# Minibinder substitutions against a Bacteroidota group 1 glycosyl transferase

A proline at the start of a helix marked this site on a group 1 glycosyl transferase from Bacteroidota. It lay between a loop and a nonpolar patch edged with lysines, and a 70-residue minibinder was modelled across it. Every structure and effect described here was computed, not measured.

Target sequence: MLHCIETIGSGGVERRRLSIIKGLDSSIFDHKIICTKAINNLPKEFRELGVEIIEIGQFKYPLQPGKLKAALGIIKKYQPDIIHGAIFEGISMATIAGTIGKVPVRIAEETSFPKNRSKKATYLLKTLLKFADYVVAVSPNVYNYLNTQAGVPDGKLKLINNGISDVRRSSDYEIANLKSHLGISSTDIVIGSVGRVYDSIKRFSDILKAVKILDRKDIKVLIVGEGPDTSSLINLAKELGLEEQLIMVGFQPETALFYSLMDIFTIVSGAEGFGLVAVEAMLHSLPVIATRVGGLEFVVEDNSSGILIDPCSPQQLSAALSSLISNPSLANKFGLSGRERALKEFSAERYVEEVERLYIESLKSKKIAR

Starting binder sequence: MPLYKQMAIAAYEGNEEEARRIYEEIKKDPEAYRRLEEYNGIEDEDDFEFFLEIMREAGPDLLPYFLKFD

The binder's helix 4 supplied most of the initial contacts. Each mutant was made from the best design so far and compared with it.

## The target's Tyr61 loop and Phe131 patch

The first mutant, N40L, replaced a binder loop asparagine that only grazed the target's Leu63 and Pro65. Engagement was predicted to be enhanced, and the substitution was kept. Leu40 made equally faint contact, while binder Phe51 slipped off Pro65. Leucine may suit these nonpolar neighbours better, but the contacts did not explain the gain.

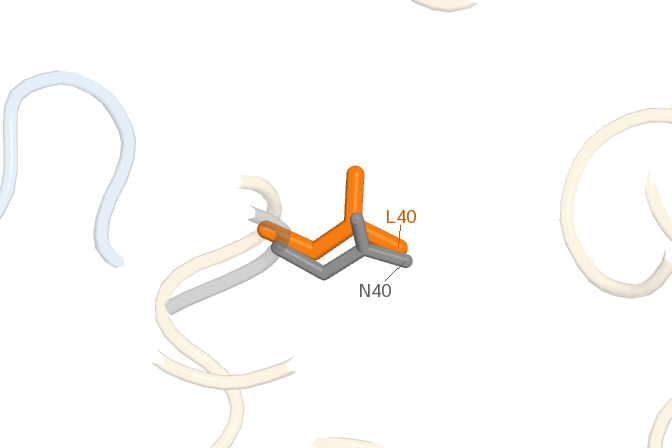
N40L is shown with no target residue near enough to draw; in close-ups the old side chain is gray, the new one orange and target residues blue. Each close-up shows one of several predicted models, with close polar atoms joined by dashes; the discussion ignores those that don't recur across predictions.

A58L+P64E changed two helix 4 residues: Ala58 had rested on the target's Phe131, and Pro64 had brushed its Tyr123. The predicted association was favored over the best design so far, and both were carried forward. Leu58 reached Ile96, Thr99 and Ile100 as well as Phe131, while Glu64 lay against Tyr123 and hydrogen-bonded to it. Better filling of the nonpolar patch, the new bond or both could have been responsible.

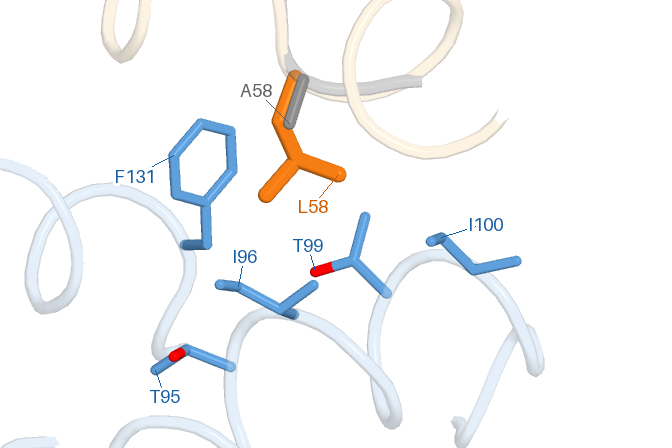
A58L is shown with target Thr95, Ile96, Thr99, Ile100 and Phe131.

E37M replaced a helix 3 glutamate lying against the target's Tyr61. Predicted binding placed it far above the best design so far, and it was retained. Met37 still met Tyr61, but the surrounding contacts changed. Binder Glu38 formed a salt bridge to target Lys120, Tyr39 made a backbone hydrogen bond with Leu63, and Leu40 settled onto Leu63, while binder Glu43 left Lys60 and Tyr61. An uncharged, flexible side chain on the aromatic ring probably let this segment seat more closely.

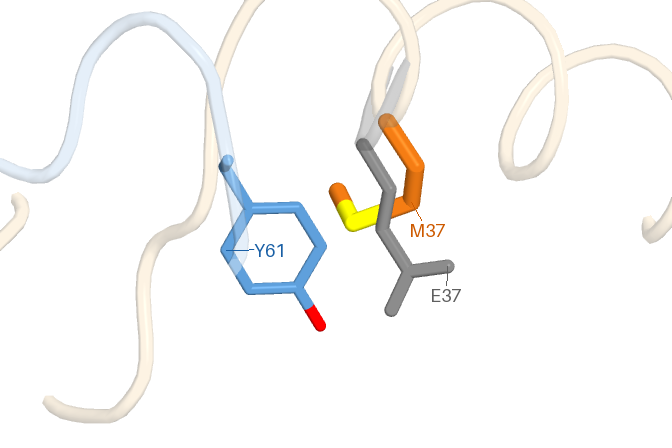
E37M is shown with target Tyr61, the old binder superimposed on the new pose.

## Binder helix 4, from Asp47 to the terminal loop

D47E lengthened an aspartate that by then only skimmed the target's Pro65 and Gly66. The mutant ranked about equally for predicted binding and was not kept. Glu47 reached Gly66 more fully, but this peripheral contact apparently added little.

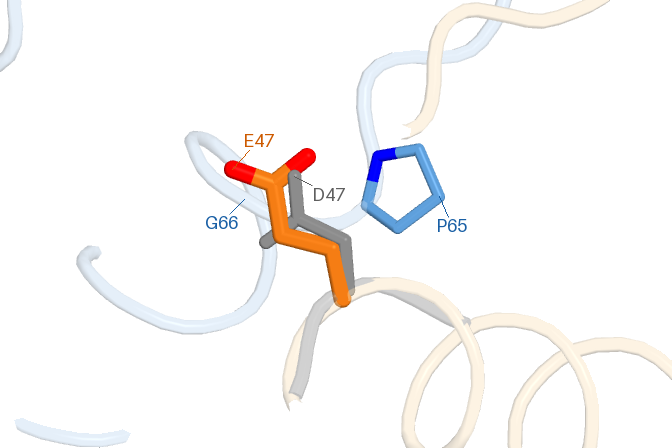
D47E is shown with target Pro65 and Gly66.

Y65A removed the binder ring that lay across the target's Lys120, Tyr123 and Leu124. Engagement was predicted to be severely impaired, and the mutant was dropped. Ala65 touched only Thr127, and binder Phe69 lost Lys119 and Tyr123. The ring likely both covered this surface and supported the binder's tail.

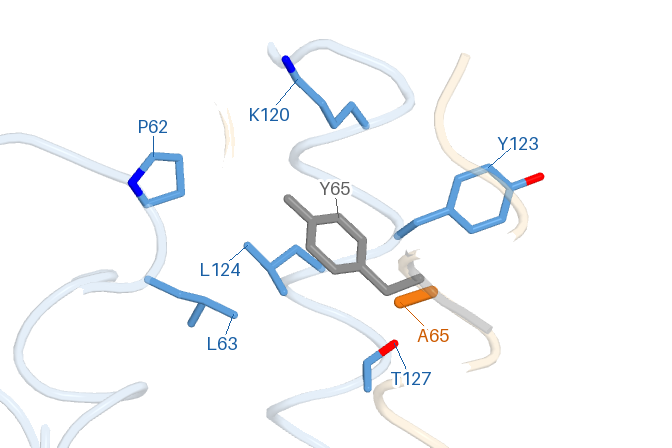
Y65A is shown with target Pro62, Leu63, Lys120, Tyr123, Leu124 and Thr127.

L58W+F69Q altered the leucine on the target's Ile96, Ile100 and Phe131, and the loop phenylalanine on its Lys119, Lys120 and Tyr123. The modelled association was strongly disfavored, so neither was kept. Trp58 gained Thr95, Thr99 and Leu128 but lost Ile100, and Gln69 scarcely reached Lys120 and Tyr123. Binder Glu38 and Tyr65 also left Lys120, and Phe66 left Leu63. The bulky tryptophan may have displaced the helix, or the lost phenyl ring may have loosened the tail.

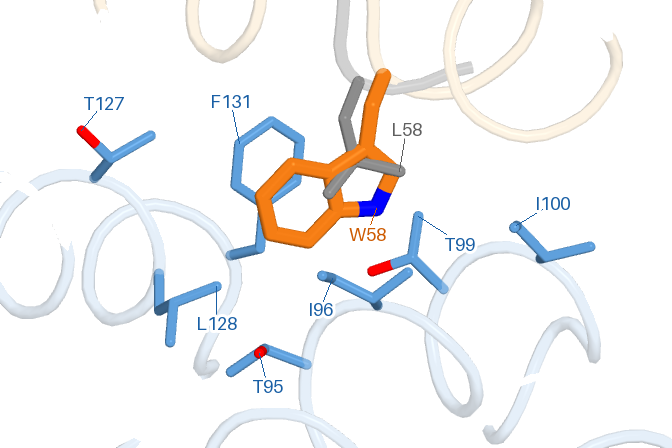
L58W is shown with target Thr95, Ile96, Thr99, Ile100, Thr127, Leu128 and Phe131.

D61E extended a binder aspartate that touched the target's Lys130 and Phe131 and formed a salt bridge with the lysine. Prediction placed it level with the best design so far, and Asp61 stayed. Glu61 kept both neighbours but not the salt bridge, suggesting that this ion pair contributed little.

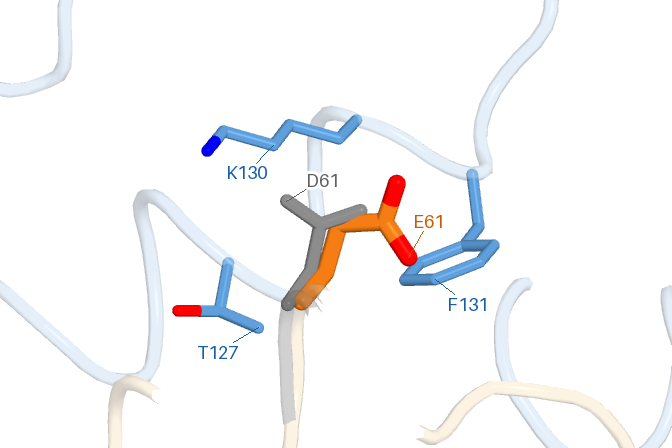
D61E is shown with target Thr127, Lys130 and Phe131.

F50D+I54F changed neighbouring turns of helix 4. Phe50 had nestled among the target's Pro65, Leu68, Lys69, Leu72 and Ile100, and Ile54 had sat on Pro65 and Ile96. The mutant ranked far lower for predicted binding and was discarded. No reliable bound arrangement emerged. A charge in a greasy pocket and a larger ring beside it were both plausible causes.

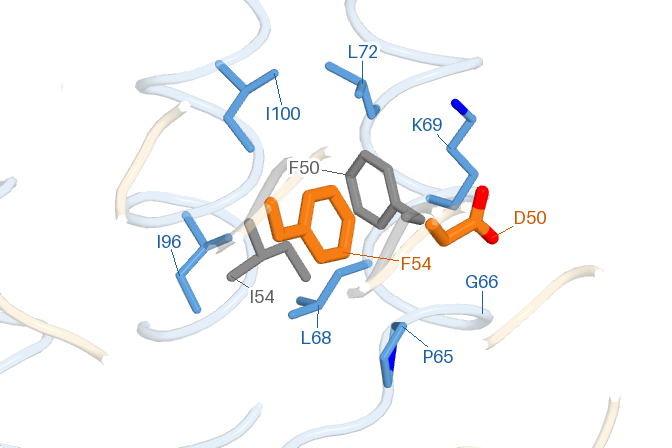
F50D+I54F is shown with target Pro65, Gly66, Leu68, Lys69, Leu72, Ile96 and Ile100.

Y65F took the hydroxyl off the binder tyrosine lying on the target's Lys120, Tyr123 and Leu124. Engagement was expected to be preserved, and the tyrosine remained. Phe65 held the same partners, although nearby contacts shuffled and binder Glu38 lost its salt bridge. Together with Y65A, this suggested that the ring mattered and the hydroxyl did not.

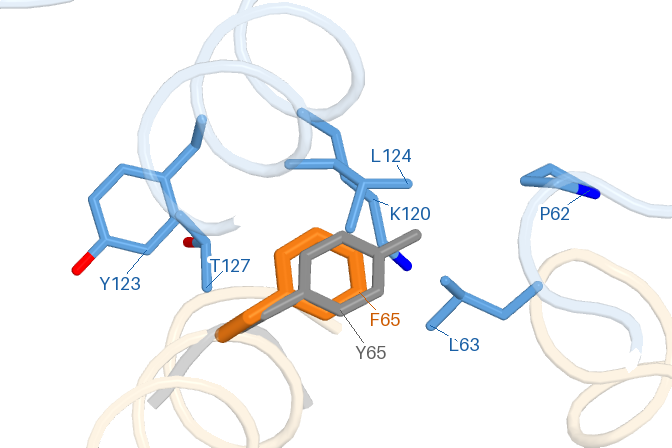
Y65F is shown with target Pro62, Leu63, Lys120, Tyr123, Leu124 and Thr127.

K68Q+F69V replaced the binder's Lys68, on target Tyr123, and its Phe69, on Lys119, Lys120 and Tyr123. The predicted association was disfavored relative to the best design so far, and the pair was dropped. Gln68 stayed on Tyr123, but Val69 only grazed Lys120, which binder Tyr65 also left. Valine's short reach seemed the likelier cause, though the lost charge could not be excluded.

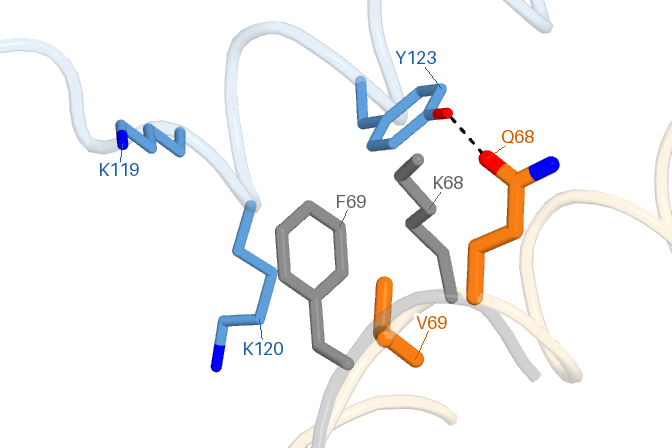
K68Q+F69V is shown with target Lys119, Lys120 and Tyr123.

## The target's Lys69–Ile100 surface

F50W enlarged the binder ring set among the target's Pro65, Leu68, Lys69, Leu72 and Ile100. Modelled binding put it far below the best design so far, and it was set aside. Trp50 lost Leu68 and Ile100, and binder Leu58 shifted from Ile100 to Thr99. The indole was probably too large to sit as deeply, and a new salt bridge from binder Asp46 to Lys69 did not compensate.

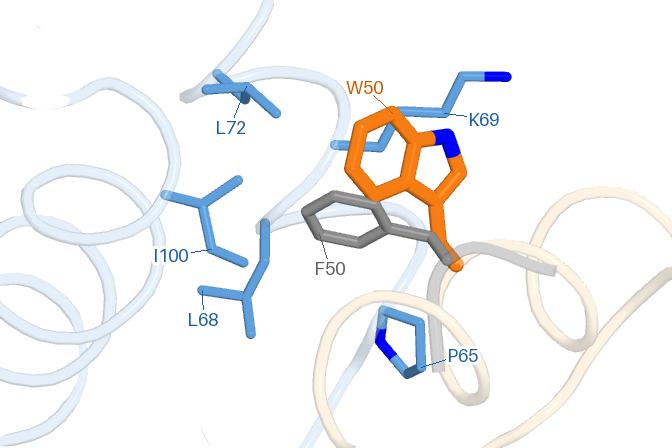
F50W is shown with target Pro65, Leu68, Lys69, Leu72 and Ile100.

D46Q neutralized a binder aspartate at the fringe of the target's Lys69. It ranked about the same for predicted binding and was not adopted. Gln46 was just as marginal, so the charge here appeared unimportant.

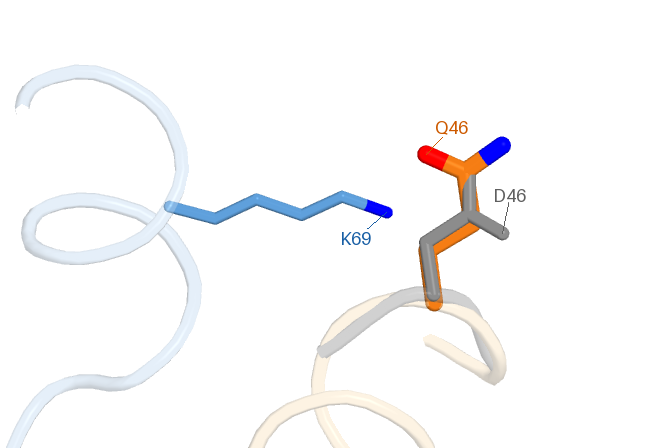
D46Q is shown with target Lys69.

E57K reversed the charge of a binder residue resting on the target's Ile100. Engagement was predicted to hold steady, and Glu57 stayed. Lys57 also lay on Ile100, probably because either side chain could offer its methylene groups while keeping its charged tip in water.

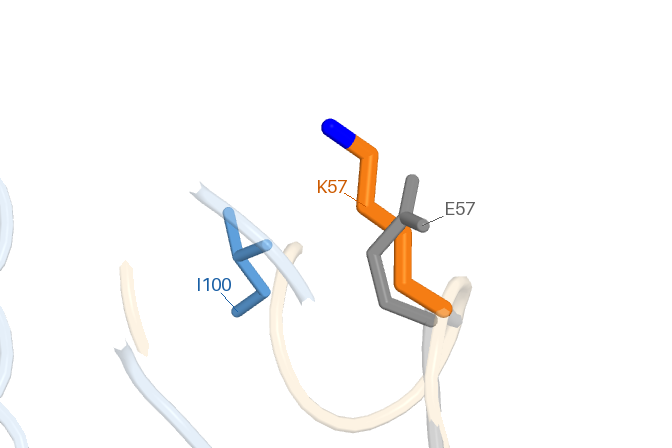
E57K is shown with target Ile100.

L58K put a charged residue in place of the leucine covering the target's Ile96, Ile100 and Phe131. The computed association was heavily disfavored, and the mutant was discarded. It could not be placed on the target with confidence. Unlike position 57, this position seemed to face into the nonpolar patch, where burying a charge would be costly.

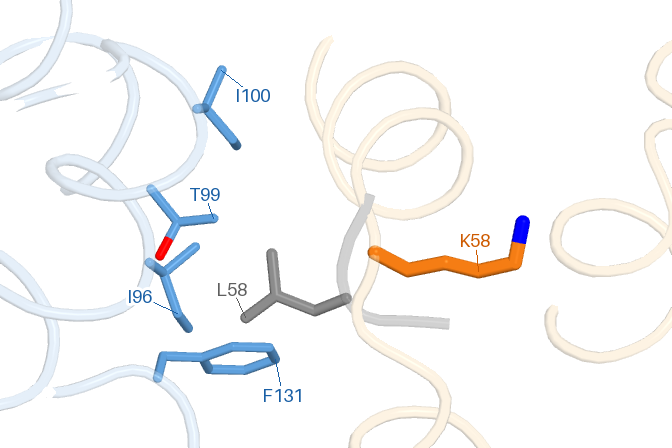
L58K is shown with target Ile96, Thr99, Ile100 and Phe131.

## The target's Ile100 patch with Tyr61 and Tyr123

M37L+L58M exchanged residue types between binder Met37, on the target's Tyr61, and Leu58, on its Ile96, Ile100 and Phe131. Prediction placed it far below the best design so far, and neither was kept. Leu37 still touched Tyr61, and Met58 kept the leucine's partners and added Thr99. However, binder Tyr39 lost its backbone bond to Leu63, Leu40 left Leu63 and Pro65, and Glu43 returned to Lys60 and Tyr61. This largely undid the rearrangement seen with E37M, hinting that branched leucine fitted poorly at 37, though Met58 may have contributed.

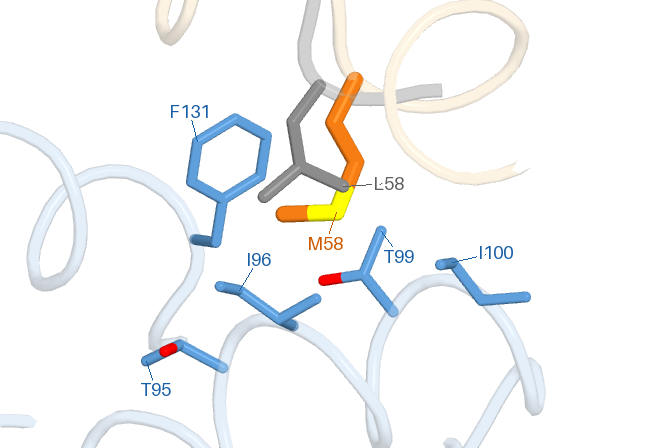
L58M is shown with target Thr95, Ile96, Thr99, Ile100 and Phe131.

E57D+K68E shortened the binder glutamate on the target's Ile100 and reversed the charge of the lysine on its Tyr123. The mutant ranked far lower for predicted binding and was dropped. Both new residues kept those partners, so the contacts offered no explanation. Aspartate's low helix propensity, or repulsion between Glu68 and the binder's nearby Glu64, might have played a part.

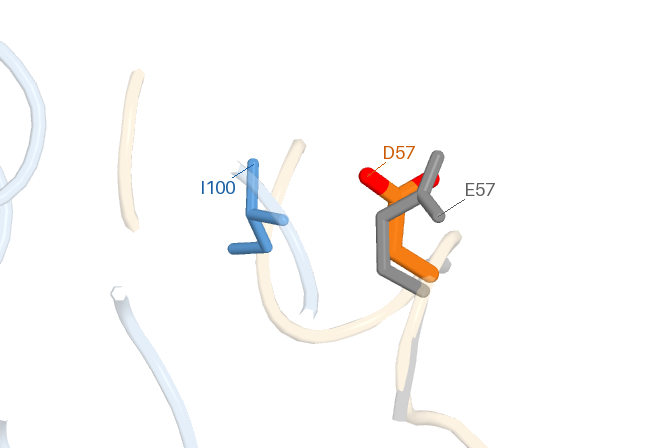
E57D is shown with target Ile100.

L58K+F69L changed the binder leucine on the target's Ile96, Ile100 and Phe131 together with the phenylalanine on its Lys119, Lys120 and Tyr123. Engagement was predicted to be greatly impaired, and the pair was not kept. No dependable complex was obtained. L58K alone had done the same, so the effect of Leu69 remained unknown.

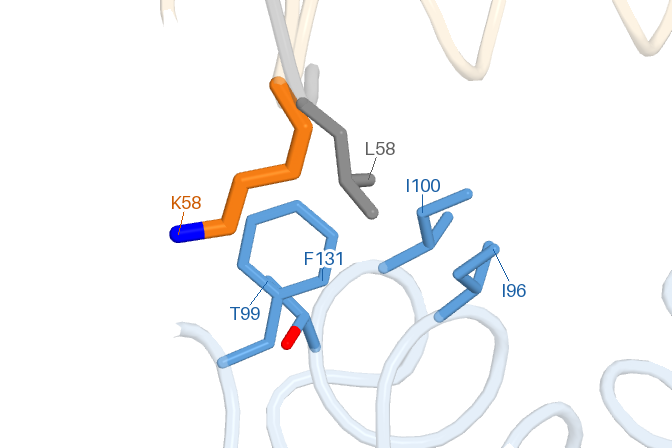
L58K is shown with target Ile96, Thr99, Ile100 and Phe131.

## The whole interface

The best design overall carried E37M+N40L+A58L+P64E. Its predicted binding ranked far above that of the starting design, and its interface was modelled with confidence, although Glu64 no longer bonded to the target's Tyr123.

Final binder sequence: MPLYKQMAIAAYEGNEEEARRIYEEIKKDPEAYRRLMEYLGIEDEDDFEFFLEIMRELGPDLLEYFLKFD

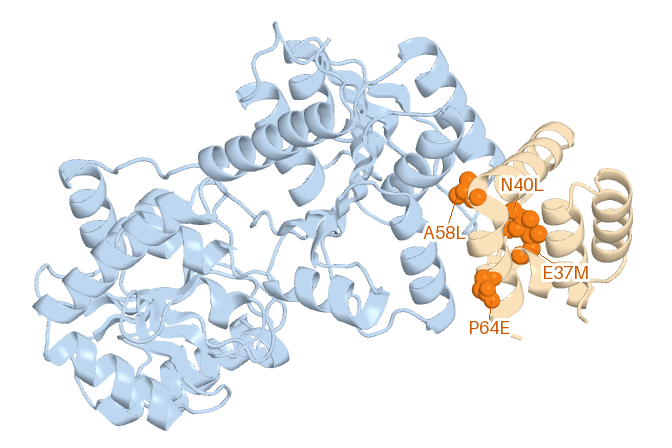
The final complex is shown with the target pale blue, the binder pale orange and the side chains that differ from the start as orange spheres.

The predictions favored well-fitted nonpolar side chains along binder helix 4: phenylalanine at 50 in the pocket beside the target's Pro65, leucine at 58 on Ile96, Ile100 and Phe131, and tyrosine or phenylalanine at 65 on Lys120, Tyr123 and Leu124. Keeping the binder's Ile54 and Phe69 also looked prudent, though neither was changed alone. At the target's loop, they favored methionine at 37 on Tyr61 and leucine at 40, with the binder backbone at Tyr39 and Gly41 hydrogen-bonded to Leu63.

Binder positions 46, 47, 57 and 61 each tolerated a polar replacement, and individual salt bridges seemed dispensable. The clearest things to avoid, by these predictions, were tryptophan at 50, lysine at 58 and removal of the ring at 65. Even conservative-looking pairs such as M37L+L58M called for caution.